Refining a minibinder against a methyltransferase domain

Our target is a methyltransferase domain-containing protein from Candidatus Azambacteria.

Target sequence: MAVADFGSGTGDFALIAAKLVGADGQVAAIDVQEPAISSVRSRSRIEGLLNVTPVRANLELPGSSGLADNSQDVVLLTNILFQTRKKKEVVHEAHRVLKPGGMLVFIDWRADAALGPTRGFRLDKQEITDIISQPGFLLQKEIASGAYHFGMTFVKQTKS

Starting binder sequence: MSEEEREEQERIIQNAIPLAEVLGGNEKQIQRLIRFLRKNFNEEVVKEVLEDARRRRRRRRRR

This is the structural model for those sequences.
């Protein structure tokens, strides 16, 4: 299973994913900030994880992840879309790298959360669902994401 | 540990649960994840989040 963690930060979710997919899986941890990527590299070594690949890239730029078309089974968009004004571009990159039938996992801050970013940055659920659906993702289900977040899974449409 | 650090860890661990549901994992991989969480996060926070998630899952299965 190939997983791409878009906007990995210091790698908490990338390392969690690496443990879950096992040694035969692969995780690309992608972030624009070099200190974040350096932390992922260091933490992967400490944990003895050989299946984590840190990648420095700006996901707002088309093709920027360096991943091939239709190469990933899962893309994680966790706590990243609230941070960017270029949401469509990030979603399009996720769509490009995912295999047909691949899964997008979206988790972000609830509008009514007691913690989190300033309310102006928080996402409206219907608006973000529409943005994600645009390049050909279909909403699959909602997922429980704790007290502060909401989550959804989407599937990249397959050719018939 | 500061209150901010505790809340950040709680948030991360809470989101690990839906990732496990979506990505799957056999019993060995899930136990490795639990050991990783206990090693890298405050043990009390990990315990509380995991216990709360188990209670929520039991309620859902009773429907």
């Amino acid at each position: 299973m190939a997983v791409a963690d878009f906007g990995s930060g210091t790698g908490d979710f990338a390392l969690i994913a690496a443990k879950l997919v096992g040694a035969d899986g692969q995780v690309a941890a992608i972030d624009v900030q070099e200190p974040a990527i350096s932390s992922v590299r260091s933490r992967s070594r400490i944990e003895g994880l050989l299946n984590v690949t840190p990648v420095r890239a700006n996901l707002e730029l088309p093709g920027s992840s360096g991943l091939a078309d239709n190469s990933q089974d899962v893309v994680l968009l966790t706590n990243i879309l609230f941070q960017t004004r270029k949401k469509k571009e990030v979603v399009h990159e996720a769509h490009r790298v995912l295999k047909p039938g691949g899964m997008l996992v979206f988790i972000d801050w609830r509008a009514d959360a007691a913690l989190g970013p300033t309310r102006g940055f928080r996402l409206d659920k219907q608006e973000i669902t529409d943005i994600i659906s645009q390049p050909g993702f279909l909403l699959q289900k909602e997922i429980a994401s704790g007290a502060y977040h909401f989550g959804m899974t989407f599937v990249k449409q397959t050719k018939s | 540990m500061s209150e901010e650090e505790r809340e950040e860890q709680e948030r991360i661990i809470q989101n690990a649960i839906p990732l496990a549901e979506v990505l799957g994992g056999n019993e060995k991989q899930i136990q490795r994840l639990i050991r990783f969480l206990r090693k890298n996060f405050n043990e009390e926070v990990v315990k509380e989040v995991l216990e709360d998630a188990r209670r929520r899952r039991r309620r859902r299965r009773r429907r």

Every structure and every effect on binding that we discuss is a computed prediction, not a measurement.

We begin with p.Ala16Gln + p.Leu23Asp in the binder's first helix, and the calculation strongly disfavors the pair against the starting design, our baseline. Ala16 originally rests on target Ile16, and Leu23 sits among target Ala17, Leu20 and Val74. The variant cannot be placed reliably. Putting a larger polar group and a charge against these greasy surfaces is probably costly, and we keep neither replacement.

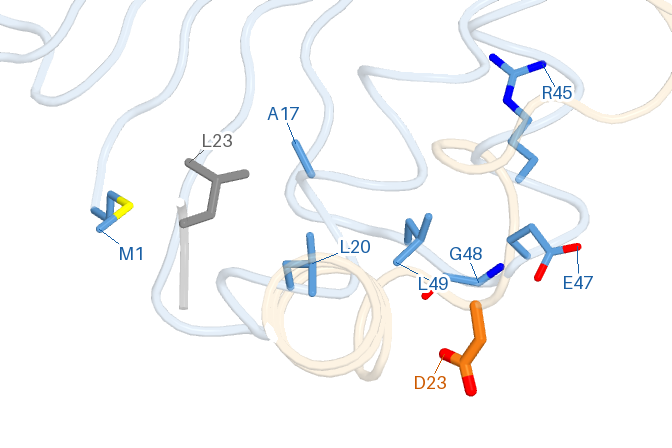
The p.Leu23Asp replacement is overlaid on the baseline pose near target Ala17 and Leu20, with the old side chain gray, the new one orange and target residues blue. In every panel, a dashed line is a polar contact in that particular model; the discussion ignores those that don't recur across predictions.

Next comes p.Glu10Phe + p.Pro18Met + p.Gln29Asp, which is disfavored, so the baseline stays. Of the original binder residues, only Pro18 makes real contact, with target Ile143. Glu10 just grazes target Tyr148, and Gln29, in the second helix, skims the target from Lys19 to Gly22. With no dependable model of the new complex, we cannot say which replacement is responsible.

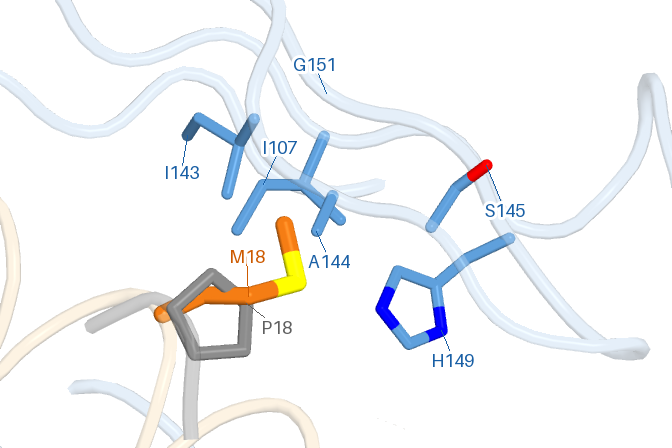
Here p.Pro18Met appears with target Ile143, Ala144 and Ser145.

The calculation also disfavors p.Ala16Val + p.Gln29Thr + p.Phe36Leu, and we set it aside. In the baseline, the ring of binder Phe36 spreads from the second helix across target Leu15, Ile16, Lys19 and Glu47. Leucine may cover that patch less well, or a branched valine may crowd target Ile16 where alanine fits. Both ideas are tentative, because the variant's placement is uncertain.

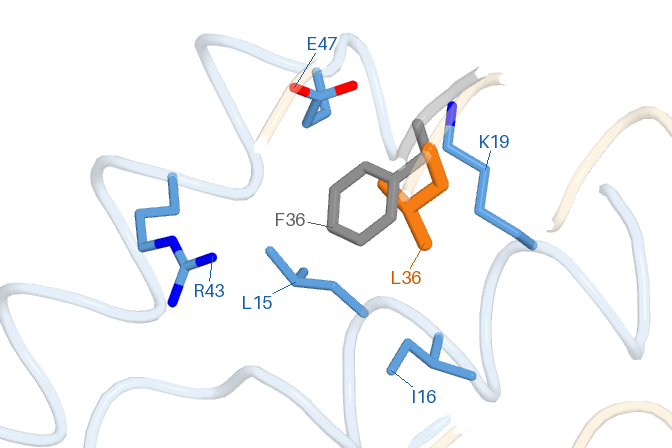
Overlaid on the baseline pose, p.Phe36Leu is shown with target Leu15, Ile16, Lys19 and Glu47.

With p.Pro18Asn + p.Gln29Asn, the calculation has no real preference, and the baseline holds. Binder Asn18 keeps proline's contact with target Ile143 and adds a hydrogen bond to the backbone of target Ala144. Binder Asn29 bonds to the backbone of target Leu20, while binder Gln14 leaves target Gly146. New hydrogen bonds need not pay, perhaps because these groups already bond well to water.

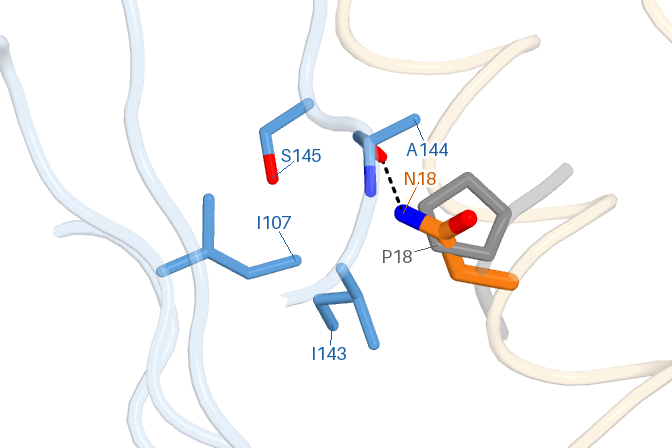
Target Ile143, Ala144 and Ser145 are drawn around p.Pro18Asn.

Now we try p.Leu19Ala + p.Leu33Phe. This step is strongly disfavored and is dropped. In the baseline, binder Leu19 reaches target Phe13 and Leu76, while binder Leu33 lies on target Ile16 and Leu20. The variant has no trustworthy pose, but plausibly alanine leaves a hollow in this hydrophobic area, phenylalanine overfills its place, or both.

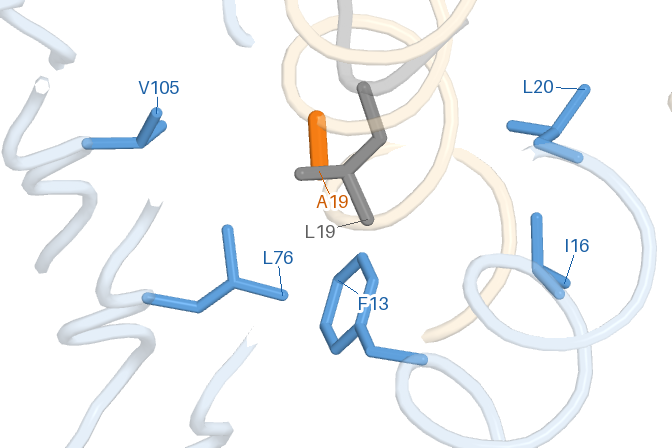
This view shows p.Leu19Ala with target Phe13, Ile16, Leu20 and Leu76.

The next step, p.Arg11Phe + p.Val22Ile, is strongly favored by the calculation and becomes the baseline. Binder Arg11 lies against target Trp109 and His149, whereas Phe11 settles among target Phe13, Asn79, Ile107 and His149. Nearby, binder Asn15 gains hydrogen bonds to target Ser145, although some packing elsewhere along the helix is lost. Binder Ile22 touches target Met103 and Val105, just as valine does. An uncharged ring seems well suited to the partly aromatic site around Phe11, but the replacements arrive together and share the credit.

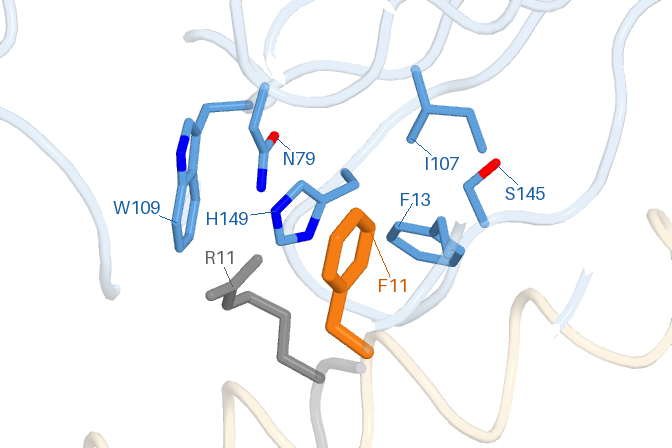
We see p.Arg11Phe among target Phe13, Asn79, Ile107, Trp109 and His149.

On this baseline, p.Ala20Met + p.Gln29Arg is neither favored nor disfavored, and we do not keep it. Binder Met20 touches target Leu20 as alanine does, so its extra length finds no new partner. Binder Arg29 goes beyond glutamine's contact with target Leu20, hydrogen bonding to the target backbone at Leu20 and Val21 and touching Gly22. The richer contacts bring no evident gain.

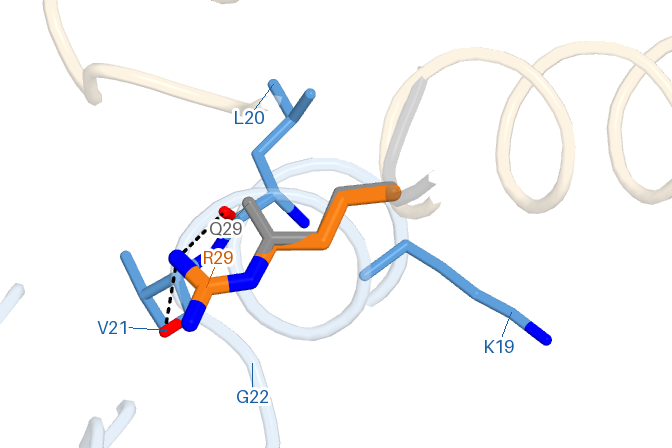
Here p.Gln29Arg lies beside target Lys19, Leu20, Val21 and Gly22.

For p.Phe11Leu + p.Asn15Gln, the calculation disfavors the variant, leaving the baseline in place. Binder Leu11 keeps target His149 but trades the ring's contacts with target Phe13, Asn79 and Ile107 for Trp109 and Tyr148. The longer binder Gln15 bonds to target Asn79 and His149 instead of Ser145. This suggests that shape and reach matter here, even when each side chain keeps its general chemistry.

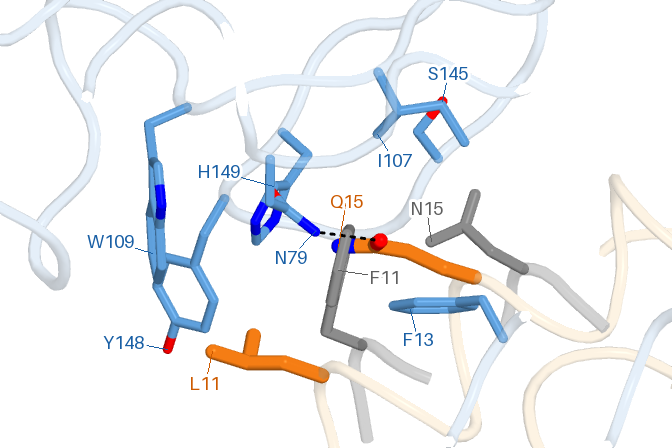
The pair p.Phe11Leu + p.Asn15Gln is drawn with target Phe13, Asn79, Trp109, Ser145 and His149.

Then comes p.Ala16Ser + p.Leu19Val, strongly disfavored and discarded. Binder Ser16 only brushes target Ile16, on which alanine sits. Binder Val19 still meets target Phe13, but binder Leu23 loses target Val21, and binder Leu37 loses target Ile16. A hydroxyl and a shorter, branched side chain are modest changes, yet together they appear to loosen the hydrophobic center of the interface.

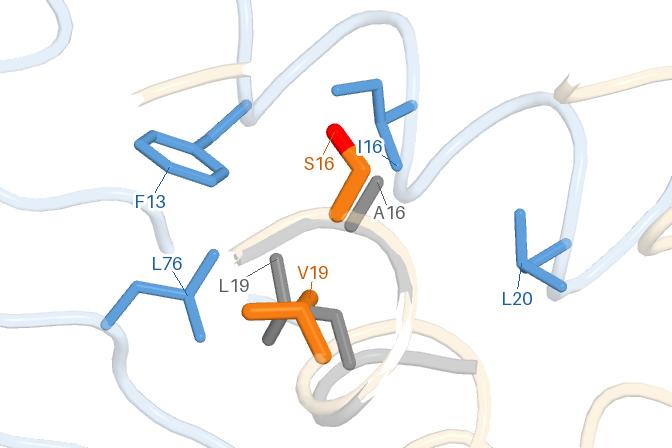
Target Phe13, Ile16, Leu20 and Leu76 frame p.Ala16Ser + p.Leu19Val.

We turn to p.Ile12Lys + p.Asn15Asp + p.Asn40Asp, which the calculation disfavors by a wide margin. Binder Lys12 forms a salt bridge with target Asp12 but gives up isoleucine's contact with target Phe13. Binder Asp15 still makes hydrogen bonds, yet brings a charge against target Phe13 and Ile107. Binder Asp40 turns a hydrogen bond with target Glu47 into a meeting of like charges. Binder Phe11 also slips off target Phe13 and Asn79. Any of these might outweigh the salt bridge, and nothing is carried forward.

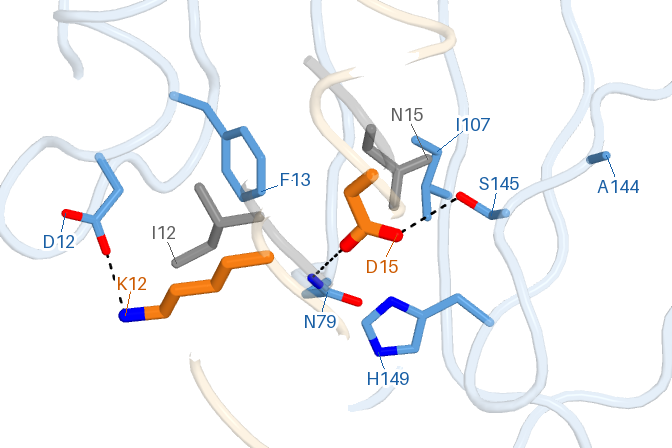
Shown here is p.Ile12Lys + p.Asn15Asp with target Asp12, Phe13, Asn79, Ser145 and His149.

The pair p.Glu7Asn + p.Leu33Val comes out level with the baseline, which we retain. Binder Asn7 keeps glutamate's contacts with target Leu115 and Tyr148 but misses Trp109. Binder Val33 holds on to target Ile16 and Leu20 and adds Lys19. Both positions seem able to take a somewhat shorter side chain, at least in this combination.

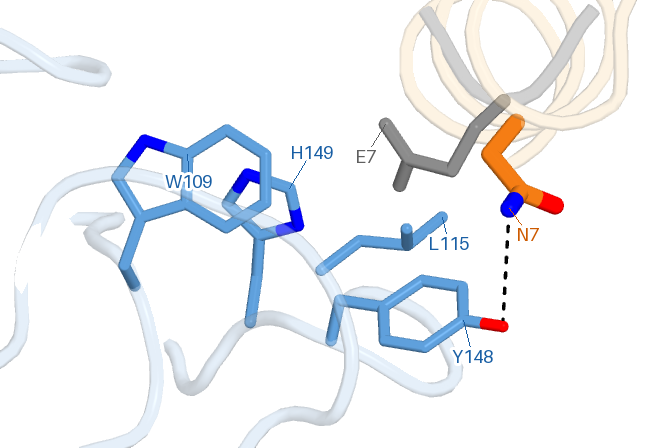
This close-up places p.Glu7Asn near target Trp109, Leu115 and Tyr148.

With p.Lys28Glu + p.Gln29Arg, the calculation is again indifferent, and the baseline is unchanged. Binder position 28 has no lasting contact with the target as either lysine or glutamate, which may be why reversing its charge is tolerated. Binder Arg29 once more bonds to the backbone of target Leu20 and Val21, without a net benefit for the pair.

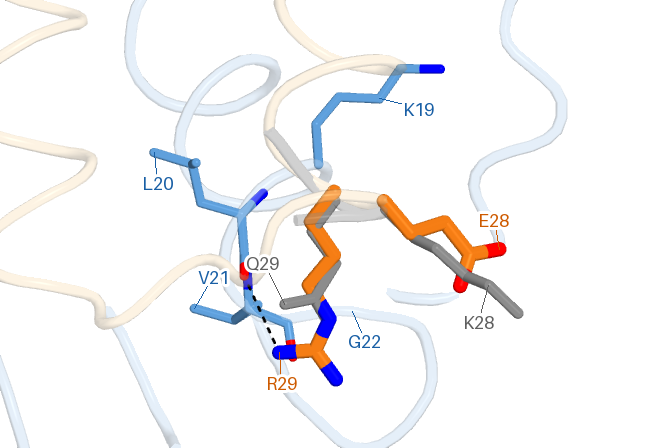
We see p.Lys28Glu + p.Gln29Arg with the target stretch from Lys19 to Gly22.

Now take p.Glu8Arg + p.Gln29Arg + p.Leu33Val. The calculation favors it, and all three replacements enter the baseline. Binder Glu8 holds a negative charge close to target Asp12, and Arg8 converts that repulsion into a salt bridge. Binder Arg29 and Val33 make much the same contacts as in earlier steps, where they belonged to neutral pairs. That points toward Arg8 as the likely contributor, although it is not tested alone.

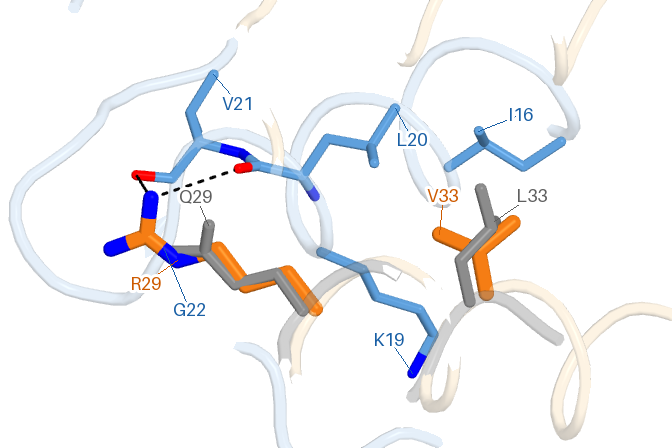
The replacements p.Gln29Arg + p.Leu33Val appear with target Ile16, Lys19, Leu20, Val21 and Gly22.

Our next step is p.Phe11Leu + p.Ile12Phe, and it is heavily disfavored, so we keep the baseline. There, binder Phe11 and Ile12 both touch target Phe13, with Ile12 also against target Asp12. The variant yields no reliable arrangement to inspect. Still, leucine at position 11 again belongs to a disfavored design, and a ring next door apparently cannot stand in for Phe11.

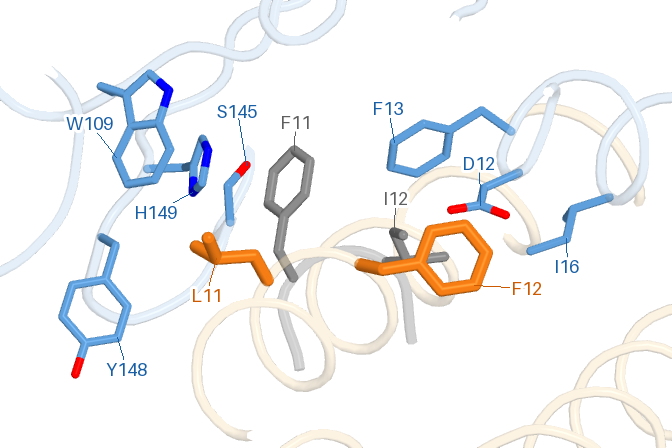
Target Asp12, Phe13, Trp109 and His149 are shown around p.Phe11Leu + p.Ile12Phe.

The combination p.Phe11Ser + p.Leu19Met is likewise strongly disfavored and left behind. Binder Ser11 hydrogen bonds to target His149 but gives up all the ring's packing, and binder Asn15 loses its bond to the backbone of target Ser145. Binder Met19 actually spreads further than leucine, adding target Phe13, Ile16 and Ala17 to Leu20 and Leu76. The simplest reading is that these gains cannot repay emptying the aromatic site, though flexible methionine may carry its own cost.

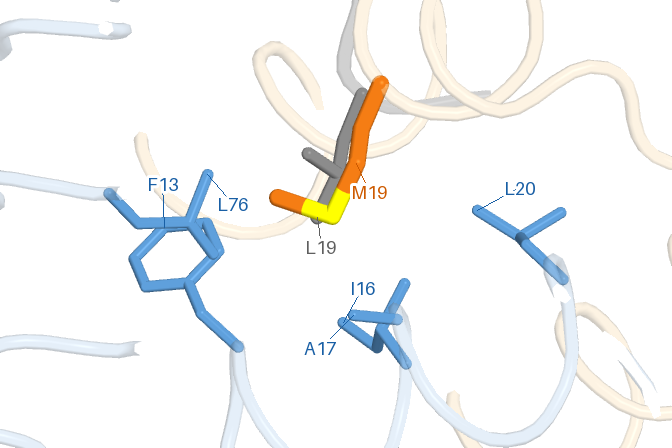
Here p.Leu19Met sits among target Phe13, Ile16, Ala17, Leu20 and Leu76.

In the second helix, p.Arg32Glu + p.Val33Glu + p.Phe36Tyr is strongly disfavored by the calculation, and we pass it over. Binder Arg32 lies against the like-charged target Lys19, so glutamate might seem attractive, but Glu32 makes no persistent contact. Binder Tyr36 preserves the ring's packing and adds a hydrogen bond to target Arg43. Binder Glu33, however, puts a charged side chain in valine's place on target Ile16 and Leu20, a plausible source of the penalty.

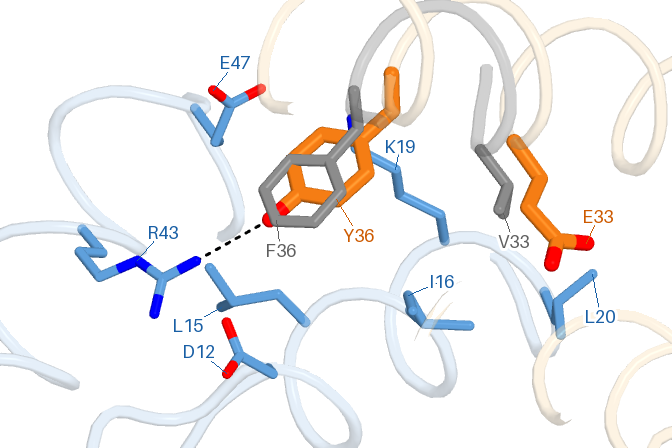
This view shows p.Val33Glu + p.Phe36Tyr with target Ile16, Lys19, Leu20, Arg43 and Glu47.

In the same helix, p.Arg29Lys + p.Arg32Leu + p.Phe36Pro is sharply disfavored too, and the baseline stands. Binder Lys29 keeps the backbone bond to target Leu20 but not to Val21, while binder Leu32 and Pro36 scarcely reach target Lys19. Proline removes the broad ring contact and may also distort the helix. The losses extend to the binder's first helix, where Ile12 leaves target Phe13 and Ala16 leaves target Ile16.

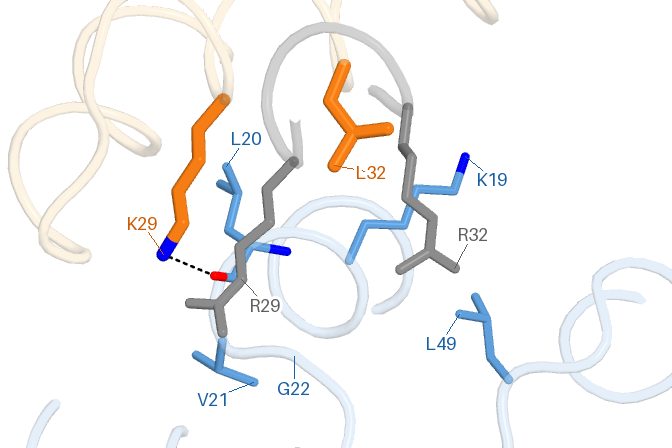
The pair p.Arg29Lys + p.Arg32Leu is drawn beside target Lys19, Leu20, Val21 and Gly22.

With p.Pro18Asn + p.Gly25Ala, the calculation favors the variant, and we adopt both replacements. Pro18 hardly meets the target in this baseline, whereas Asn18 rests on target Ile143 and bonds to the backbone of target Ala144, as binder Gln14 now does too. In the binder's loop, Ala25 settles on target Leu20, which glycine only grazes. The binder does give up hydrogen bonds from Asn15 to the target Ser145 side chain and from Arg29 to the target Leu20 backbone. Since Asn18 earlier belonged to a neutral pair, the gain could reflect Ala25, the changed surroundings, or both.

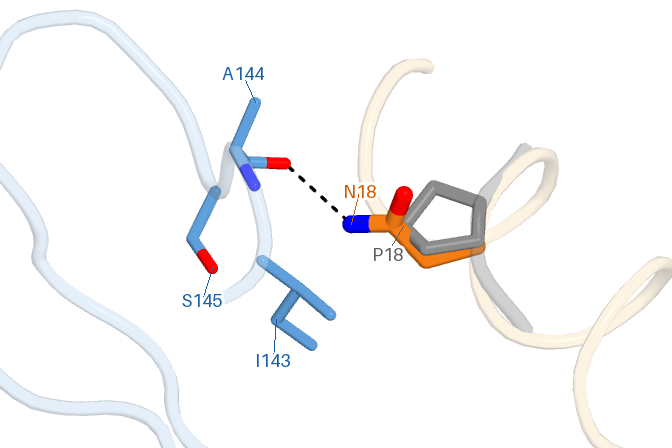
Target Ile143, Ala144 and Ser145 are shown beside p.Pro18Asn.

That gives us the best design overall, p.Glu8Arg + p.Arg11Phe + p.Pro18Asn + p.Val22Ile + p.Gly25Ala + p.Gln29Arg + p.Leu33Val. It is strongly favored over the start, and its interface is predicted with confidence.

Final binder sequence: MSEEERERQEFIIQNAINLAEILGANEKRIQRVIRFLRKNFNEEVVKEVLEDARRRRRRRRRR

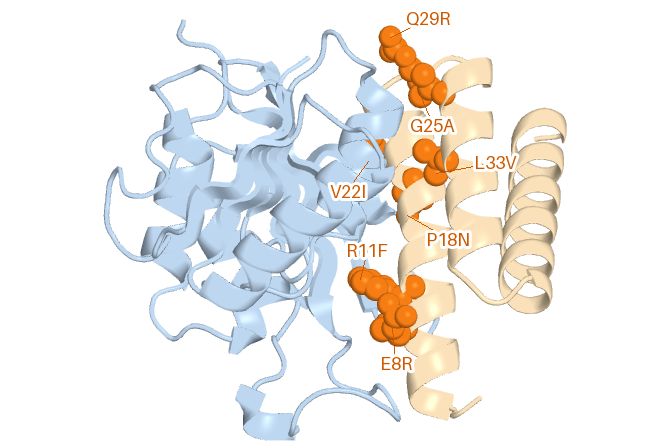
The whole final complex shows the target in pale blue and the binder in pale orange, with side chains that differ from the start as orange spheres.

So what does this target want? Bearing in mind that every step combines replacements, the predictions favor a closely fitted hydrophobic face. On the binder's first helix, that means aromatic Phe11 against target Phe13, Ile107 and His149, with Ile12 beside it and small Ala16 over target Ile16. Aliphatic Leu19, Ile22 and Leu23 then reach the target's strands at Leu76, Met103, Val105 and Val74. On the second helix, the predictions favor valine or leucine at position 33 and the ring of Phe36, both over target Ile16.

Around that face, the favored designs offer a positive residue at position 8 for target Asp12, asparagines at 15 and 18 for the target backbone at Ser145 and Ala144, and alanine at 25 against target Leu20. Binder positions 7, 20, 28 and 29 look more forgiving. The predictions argue against placing charges on the hydrophobic patch, facing target Asp12 or Glu47 with acids, shrinking binder Phe11, Leu19 or Phe36, and giving up fitted packing for an extra hydrogen bond or salt bridge.